# Shaping a minibinder against a DinB family protein

The target is a DinB family protein from Chitinophagaceae, or possibly one domain of it.

Target sequence: MANDINRIVKLFADLQHGDCWIGNSFKEVLHGVDAGTAILTISGKTNSIWQLVAHITYWRTAVVNRLTGTDNPPPFLDFLLPGETNATTWNQALHDFEAAYHLLRNAIQHFNAENLDKPSPVAAQTFYELIMGCLQHDAYHLGQMMLVKKELAQ

Starting 63-residue binder: SFKFNYPLFMGLSPEDFKEIVDALKDFHFNDLGELGQVTEEDTEYFLEQLDKLIEAYKKKHNQ

Predicted starting complex, target first:
């Protein structure tokens, strides 16, 4: 049971900083992405890298709240871009993204493994499903970010 | 605008709080520069926000 927590934490760490099974970590994908690139969309219809960073930050924060005994939504909007989109606000978004990772890692690290199969605050989900759903969500959007970054480089 | 989510930090043990704060400083000084332009003003702002977080944490746990 405690071993499951350590294995899960490692998977989140691999996705965030590397090395990750699916290829690139968030650190690697975000490497060289400045504010001007982060705001761009493909054909004006996809989410930008910045929007995806904000979206992941939002859901990591929501999962932290659920793991630590509250089901309160994050006190900010999903996919939210700041009023000004520049290098300073992009650096702040990257800080929020990194902070959400560390808070999520800490919440998972301290979660009682005996409760993994118990119902979470989210209807029809165990805590295990909530945590692994967050991992899947991270990986899914990492893939989207990789595709957007690759397309913008063309 | 940039804000730490203070409630998420307030429940941490002192040891875990320090570990996360140190990790965020390390991220700022070692990783962030390669992702974008980091000015002296950006660094001053980050440190100001971190000080506010630390002050809020101390107030919650020390009075």
């Amino acid at each position: 049971m405690a071993n499951d927590i350590n294995r899960i934490v490692k998977l989140f760490a691999d996705l965030q900083h590397g090395d990750c099974w699916i290829g690139n970590s968030f650190k690697e994908v975000l490497h060289g992405v400045d504010a001007g690139t982060a705001i761009l969309t493909i054909s004006g219809k996809t989410n930008s890298i910045w929007q995806l960073v904000a979206h992941i930050t939002y859901w990591r924060t929501a999962v932290v709240n659920r793991l630590t005994g509250t089901d309160n939504p994050p006190p900010f909007l999903d996919f939210l871009l700041p009023g000004e989109t520049n290098a300073t606000t992009w650096n702040q978004a990257l800080h929020d993204f990194e902070a959400a990772y560390h808070l999520l890692r800490n919440a998972i690290q301290h979660f009682n493994a005996e409760n993994l199969d118990k119902p979470s605050p989210v209807a029809a989900q165990t805590f295990y499903e909530l945590i692994m759903g967050c991992l899947q969500h991270d990986a899914y959007h990492l893939g989207q970010m990789m595709l957007v970054k690759k397309e913008l480089a063309q | 605008s940039f804000k730490f989510n203070y409630p998420l930090f307030m429940g941490l043990s002192p040891e875990d709080f320090k570990e996360i704060v140190d990790a965020l400083k390390d991220f700022h000084f070692n990783d962030l520069g390669e992702l974008g332009q980091v000015t002296e003003e950006d660094t001053e702002y980050f440190l100001e926000q971190l000080d506010k977080l630390i002050e809020a944490y101390k107030k919650k746990h020390n009075q």

The site centers on a helical stretch of the target from Ala87 to His110, flanked by residues including Val64 and the loop from His31 to Asp34. All structures and binding effects here come from calculation rather than experiment. Each step mutates the binder and is compared with the baseline, the best design so far.

## 1. What does Leu35→Gln + Gln37→Leu do?

Leu35, in the binder's second helix, rests against target Leu30 and His31, while loop residue Gln37 makes a backbone hydrogen bond with target Asn91. The pair is predicted to boost binding and becomes the baseline. Gln35 keeps His31 and hydrogen-bonds to the target's Gly32 backbone, and Leu37 meets target Asp34. A polar side chain may suit the exposed loop backbone, but neither mutation is tested alone.

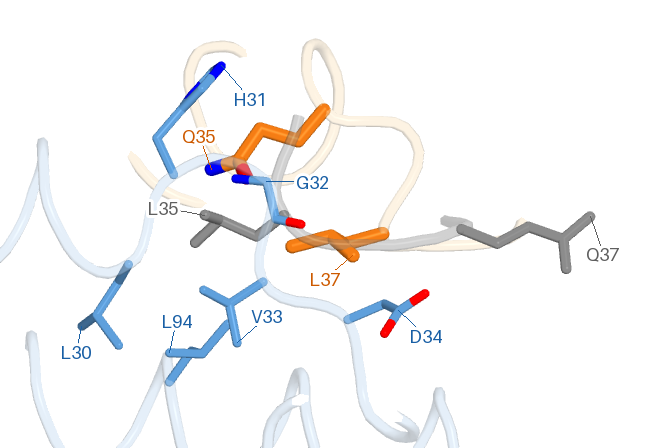
Leu35→Gln + Gln37→Leu near target His31, Gly32 and Asp34, with the old binder overlaid on the new pose (old side chains gray, new orange, target blue). These views use one predicted model apiece and draw its polar contacts as dashes; the text counts only contacts that most of the models share.

## 2. How does Ala23→Gly fare?

Ala23, in the second helix, sits against target His102. The mutation is expected to hurt greatly. Glycine hardly reaches His102, and losing the methyl group probably both leaves a gap and loosens the helix.

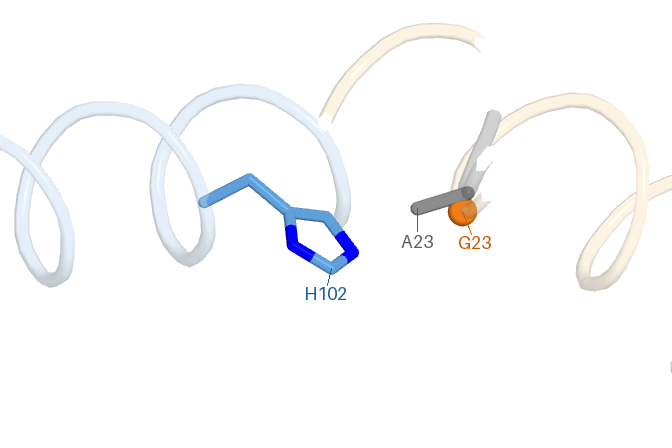
Ala23→Gly beside target His102.

## 3. What comes of Leu24→Phe + Gln35→Ile?

Both lie in the second helix, Leu24 against target Glu98 and Ala99, and Gln35 at target His31 and Gly32. The result is a large predicted loss, with no reliable binding arrangement. Phenylalanine may crowd the interface, and isoleucine has no side-chain hydrogen bond to offer, but the cause is uncertain.

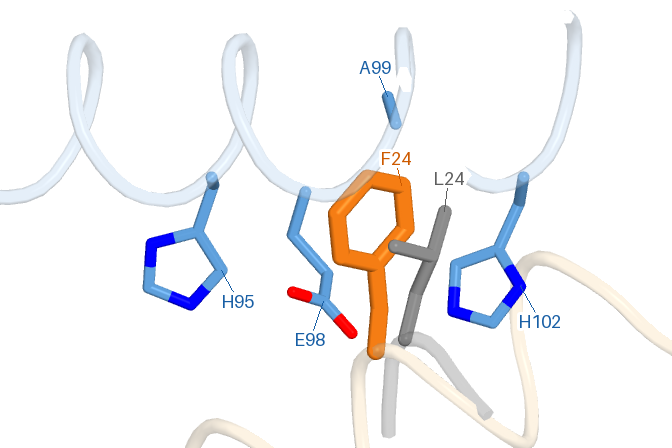
Leu24→Phe near target His95, Glu98, Ala99 and His102.

## 4. What happens with Leu8→Lys + Ala23→Gly?

Leu8, in the first helix, covers target Val64 and Leu103, and Ala23 meets target His102. This variant comes out far behind in the prediction. Lys8 keeps both greasy neighbors, while Gly23 again nearly loses His102. The glycine alone already carries a large penalty, so the lysine's effect is unclear.

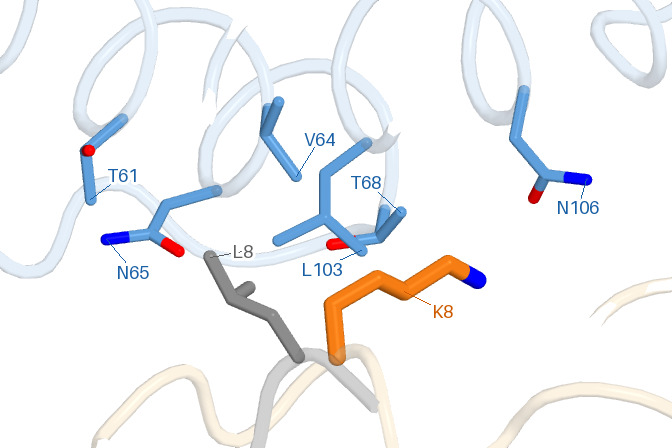
Leu8→Lys near target Val64 and Leu103.

## 5. How does Asp42→Ala affect the interface?

From the third helix, Asp42 hydrogen-bonds to target Thr88 and Asn91. The mutation is predicted to weaken binding sharply. Alanine makes no lasting target contact, which suggests that the carboxylate anchors this helix.

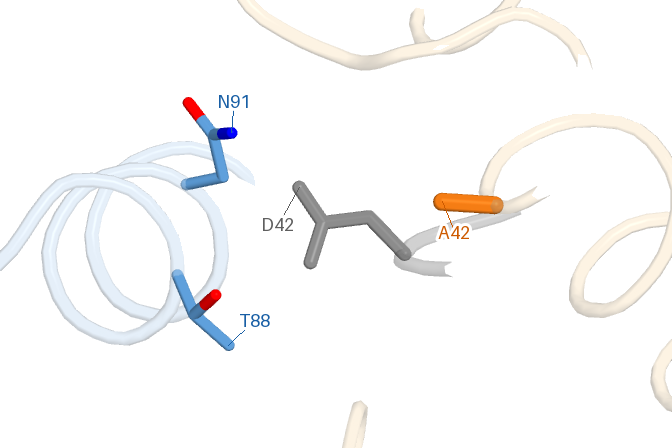
Asp42→Ala by target Thr88 and Asn91.

## 6. What about Ile20→Ser + Asp42→Leu?

Ile20, in the second helix, leans on target His102, and Asp42 bonds to target Thr88 and Asn91. Together the mutations are expected to hurt. Ser20 only grazes the target, and Leu42 touches both old partners without hydrogen bonds. The loss is smaller than with Ala42, so bulk may partly substitute for polarity, though the pairing blurs that comparison.

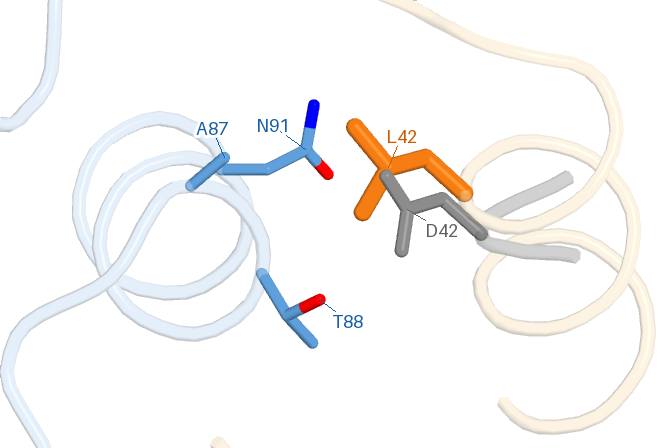
Asp42→Leu near target Ala87, Thr88 and Asn91.

## 7. Where does Glu19→Asp + His28→Glu lead?

In the second helix, Glu19 brushes target Arg105, while His28 lies against target His95 and hydrogen-bonds to it. Predicted binding is about unchanged, and the baseline stays. Asp19 has no stable contact, but Glu28 retains the bond to His95, perhaps the part of that interaction that matters most.

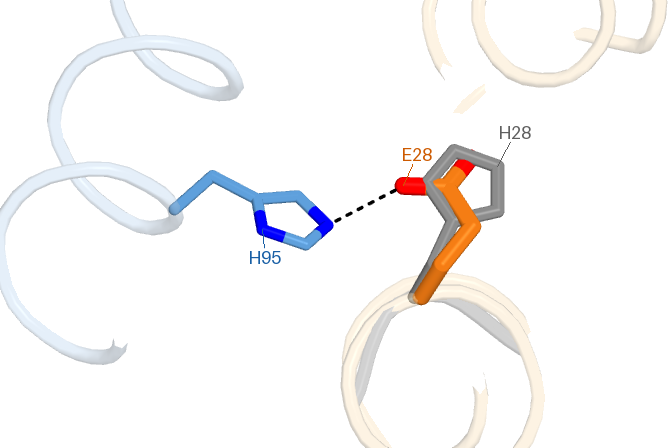
His28→Glu beside target His95.

## 8. What is the effect of Leu24→Met + Phe46→Tyr?

Leu24 contacts target Glu98 and Ala99, and Phe46, in the third helix, meets target His95. The pair is predicted to diminish binding greatly. Met24 additionally reaches His95, and Tyr46 hydrogen-bonds to it, but binder Leu8 and Leu12 lose target Val64 and Asn106, respectively. Crowding around His95 may shift the binder, and either mutation could be responsible.

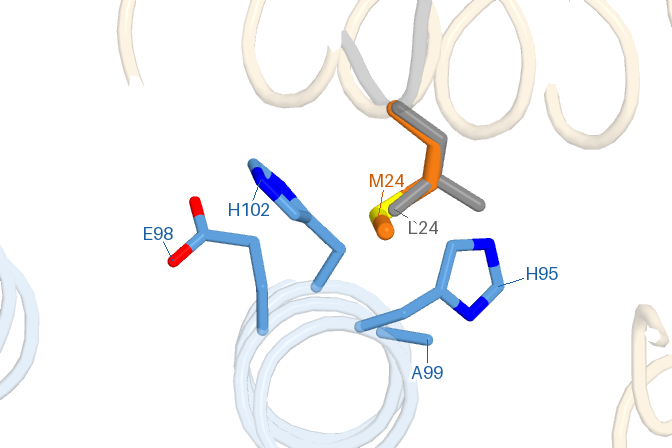
Leu24→Met near target His95, Glu98, Ala99 and His102.

## 9. How does Phe9→Gln + Val38→Pro turn out?

Phe9, in the first helix, touches target Leu103, and loop residue Val38 touches target Asn91. The variant falls far behind in the prediction and yields no trustworthy pose. Glutamine may suit the oily Leu103 poorly, or proline may distort the loop.

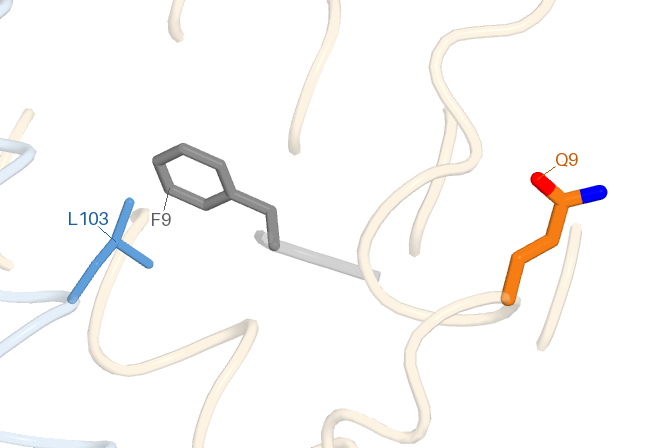
Phe9→Gln near target Leu103, with the variant overlaid on the earlier pose.

## 10. What follows from Asp16→Ile?

Early in the second helix, Asp16 hydrogen-bonds to target Asn106 and His110. The mutation gives a predicted loss. Isoleucine touches both residues but bonds to neither, so this polar patch appears to want a polar partner.

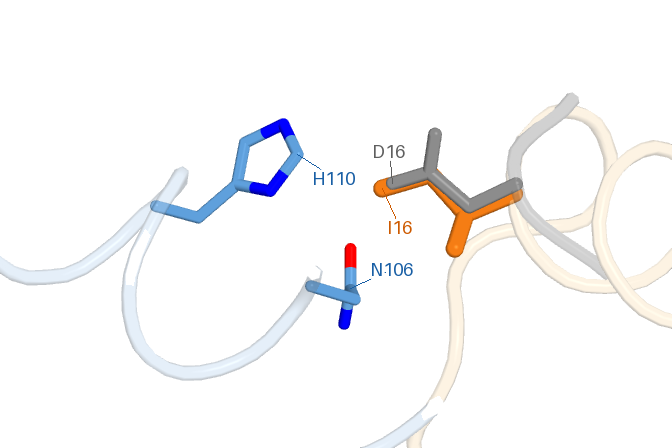
Asp16→Ile by target Asn106 and His110.

## 11. What does Leu37→Phe bring?

Leu37 rests on Asp34 in the target's loop. Phenylalanine is predicted to weaken binding. It touches more of the target, adding Gly32, Val33 and Leu94 and a backbone bond to Asn91, yet binder Val38 loses Asn91. The ring may displace its neighbors, although the contacts do not settle this.

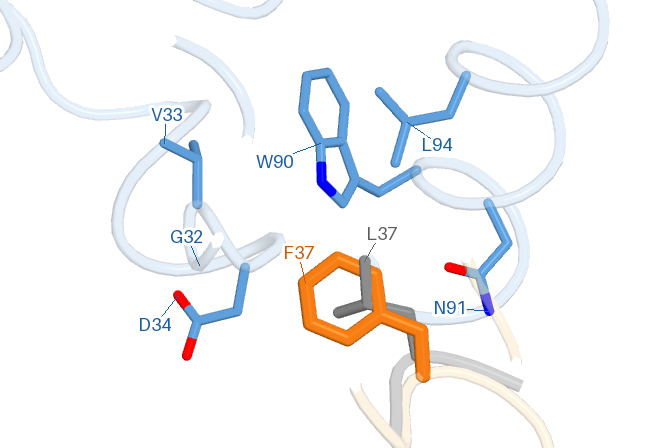
Leu37→Phe among target Gly32, Val33, Asp34, Trp90, Asn91 and Leu94.

## 12. How does Leu37→Lys compare?

The baseline's Leu37 lies against the acidic target Asp34. Lysine here is expected to hurt severely, and no dependable pose emerges. Although a salt bridge looks possible, a charge may fit badly near the target's nonpolar Val33 and Leu94.

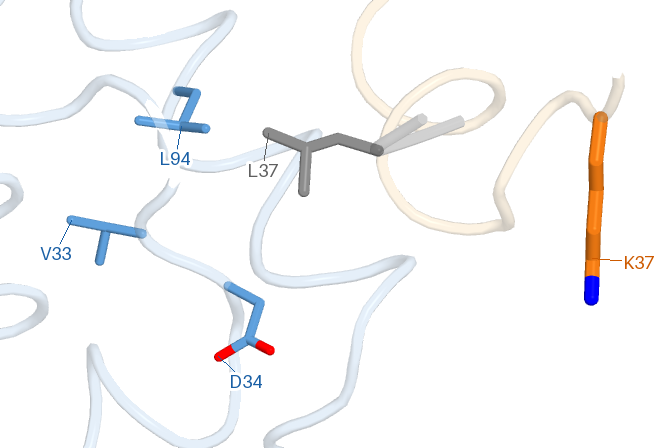
Leu37→Lys near target Val33, Asp34 and Leu94, with the variant overlaid on the earlier pose.

## 13. What does Lys18→Asp change?

Lys18, in the second helix, has no regular contact with the target. The mutation is predicted to strengthen binding and joins the baseline. Asp18 makes no steady contact either, though binder Leu37 gains a backbone hydrogen bond with target Asn91. The contacts do not really explain the gain, which may be an indirect effect of charge.

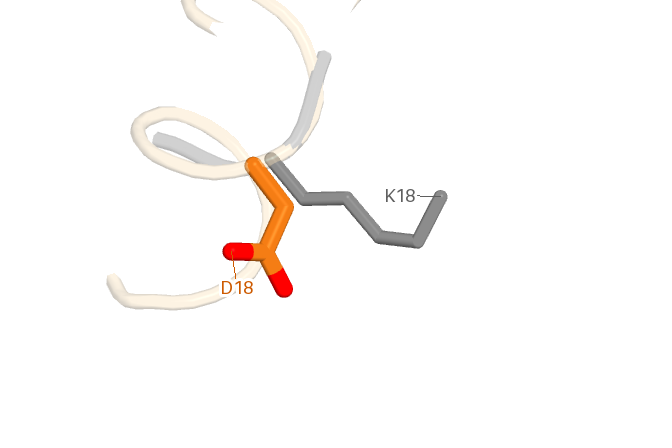
Lys18→Asp, with no target residue near enough to be drawn.

## 14. What results from Phe27→Tyr?

Phe27, in the second helix, nestles against target Leu94, His95 and Glu98. The prediction is essentially level, so phenylalanine stays. Tyrosine keeps the same partners, suggesting that the ring does the work and the hydroxyl is merely tolerated.

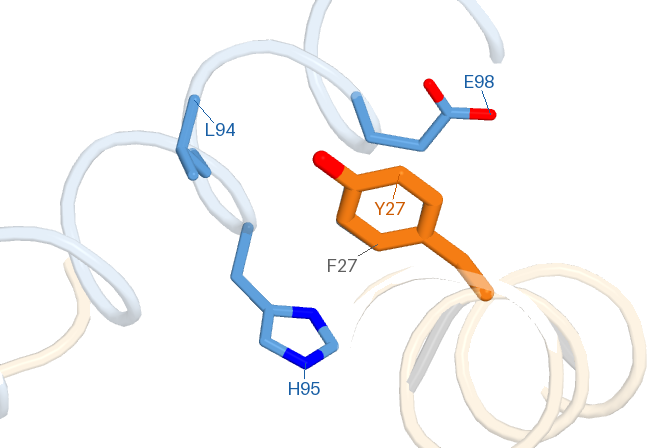
Phe27→Tyr against target Leu94, His95 and Glu98.

## 15. How does Ala23→Tyr + Gln35→Asp play out?

Ala23 touches target His102, while Gln35 meets target His31 and bonds to the Gly32 backbone. A large predicted loss follows. Tyr23 still touches His102, Asp35 trades the Gly32 bond for one to His31, and binder Lys3 loses target Phe76 and Asp96. The bulky ring, the new charge or both may be to blame.

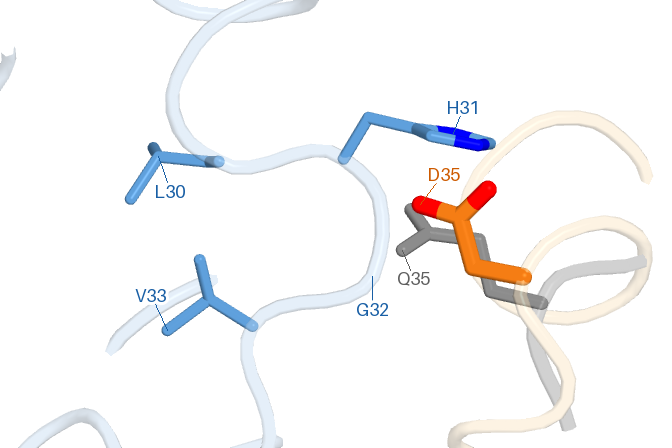
Gln35→Asp near target Leu30, His31, Gly32 and Val33.

## 16. What happens with Phe2→Asn?

Phe2, in the binder's N-terminal loop, lies across target Gln92 and His95. Asparagine comes out behind in the prediction. It holds no steady contact, and binder Ser1 and Lys3 lose their backbone bonds to the target, so the ring probably pins this segment down.

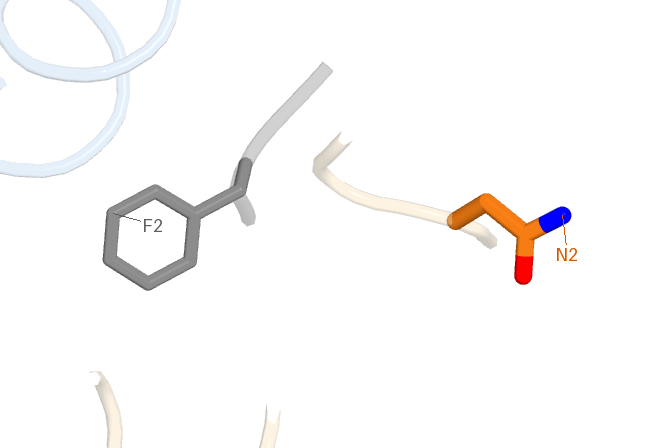
Phe2→Asn, with the old binder overlaid on the new pose and no target residue close enough to show.

## 17. What does Ser1→Asn do?

Ser1, at the binder's tip, hydrogen-bonds through its backbone to target Gln92. Predicted binding hardly moves, and serine is retained. Asn1 makes the same bond, which presumably depends little on the side chain.

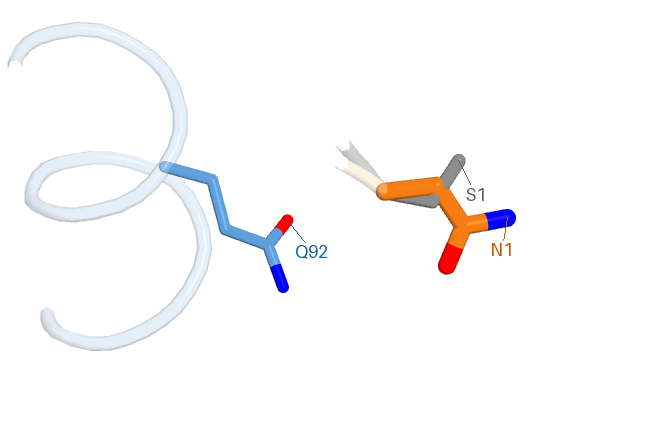
Ser1→Asn beside target Gln92.

## Which design leads overall?

The best design, from step 13, carries Lys18→Asp + Leu35→Gln + Gln37→Leu. It comes out far ahead of the start in the prediction, with a confidently modelled interface.

Final sequence: SFKFNYPLFMGLSPEDFDEIVDALKDFHFNDLGEQGLVTEEDTEYFLEQLDKLIEAYKKKHNQ

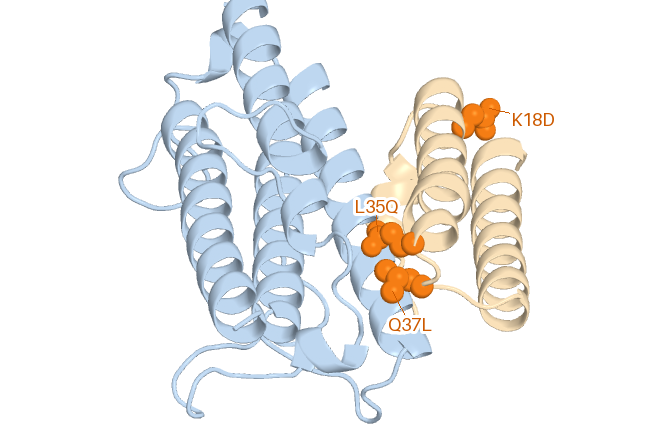
The final complex, with the target pale blue, the binder pale orange and side chains that differ from the start as orange spheres.

## What does this target want from a binder?

The predictions favor hydrogen-bonding side chains at both ends of the target's helical stretch: binder Asp42 for Thr88 and Asn91, and binder Asp16 for Asn106 and His110. Between them, they favor binder Ala23 against target His102 and aromatic rings at binder positions 2 and 27 around target His95. At the target's loop they favor the binder's Gln35 and Leu37 together, and away from the interface, its Asp18.

The binder's nonpolar Leu8, Phe9, Ile20, Leu24, Val38 and Phe46 also line the modelled interface, but they are only mutated in pairs, so their individual importance is uncertain.

The predictions argue against glycine at 23, phenylalanine or lysine at 37, asparagine at 2, and nonpolar replacements for the aspartates at 16 and 42. Added contacts alone do not ensure a predicted gain.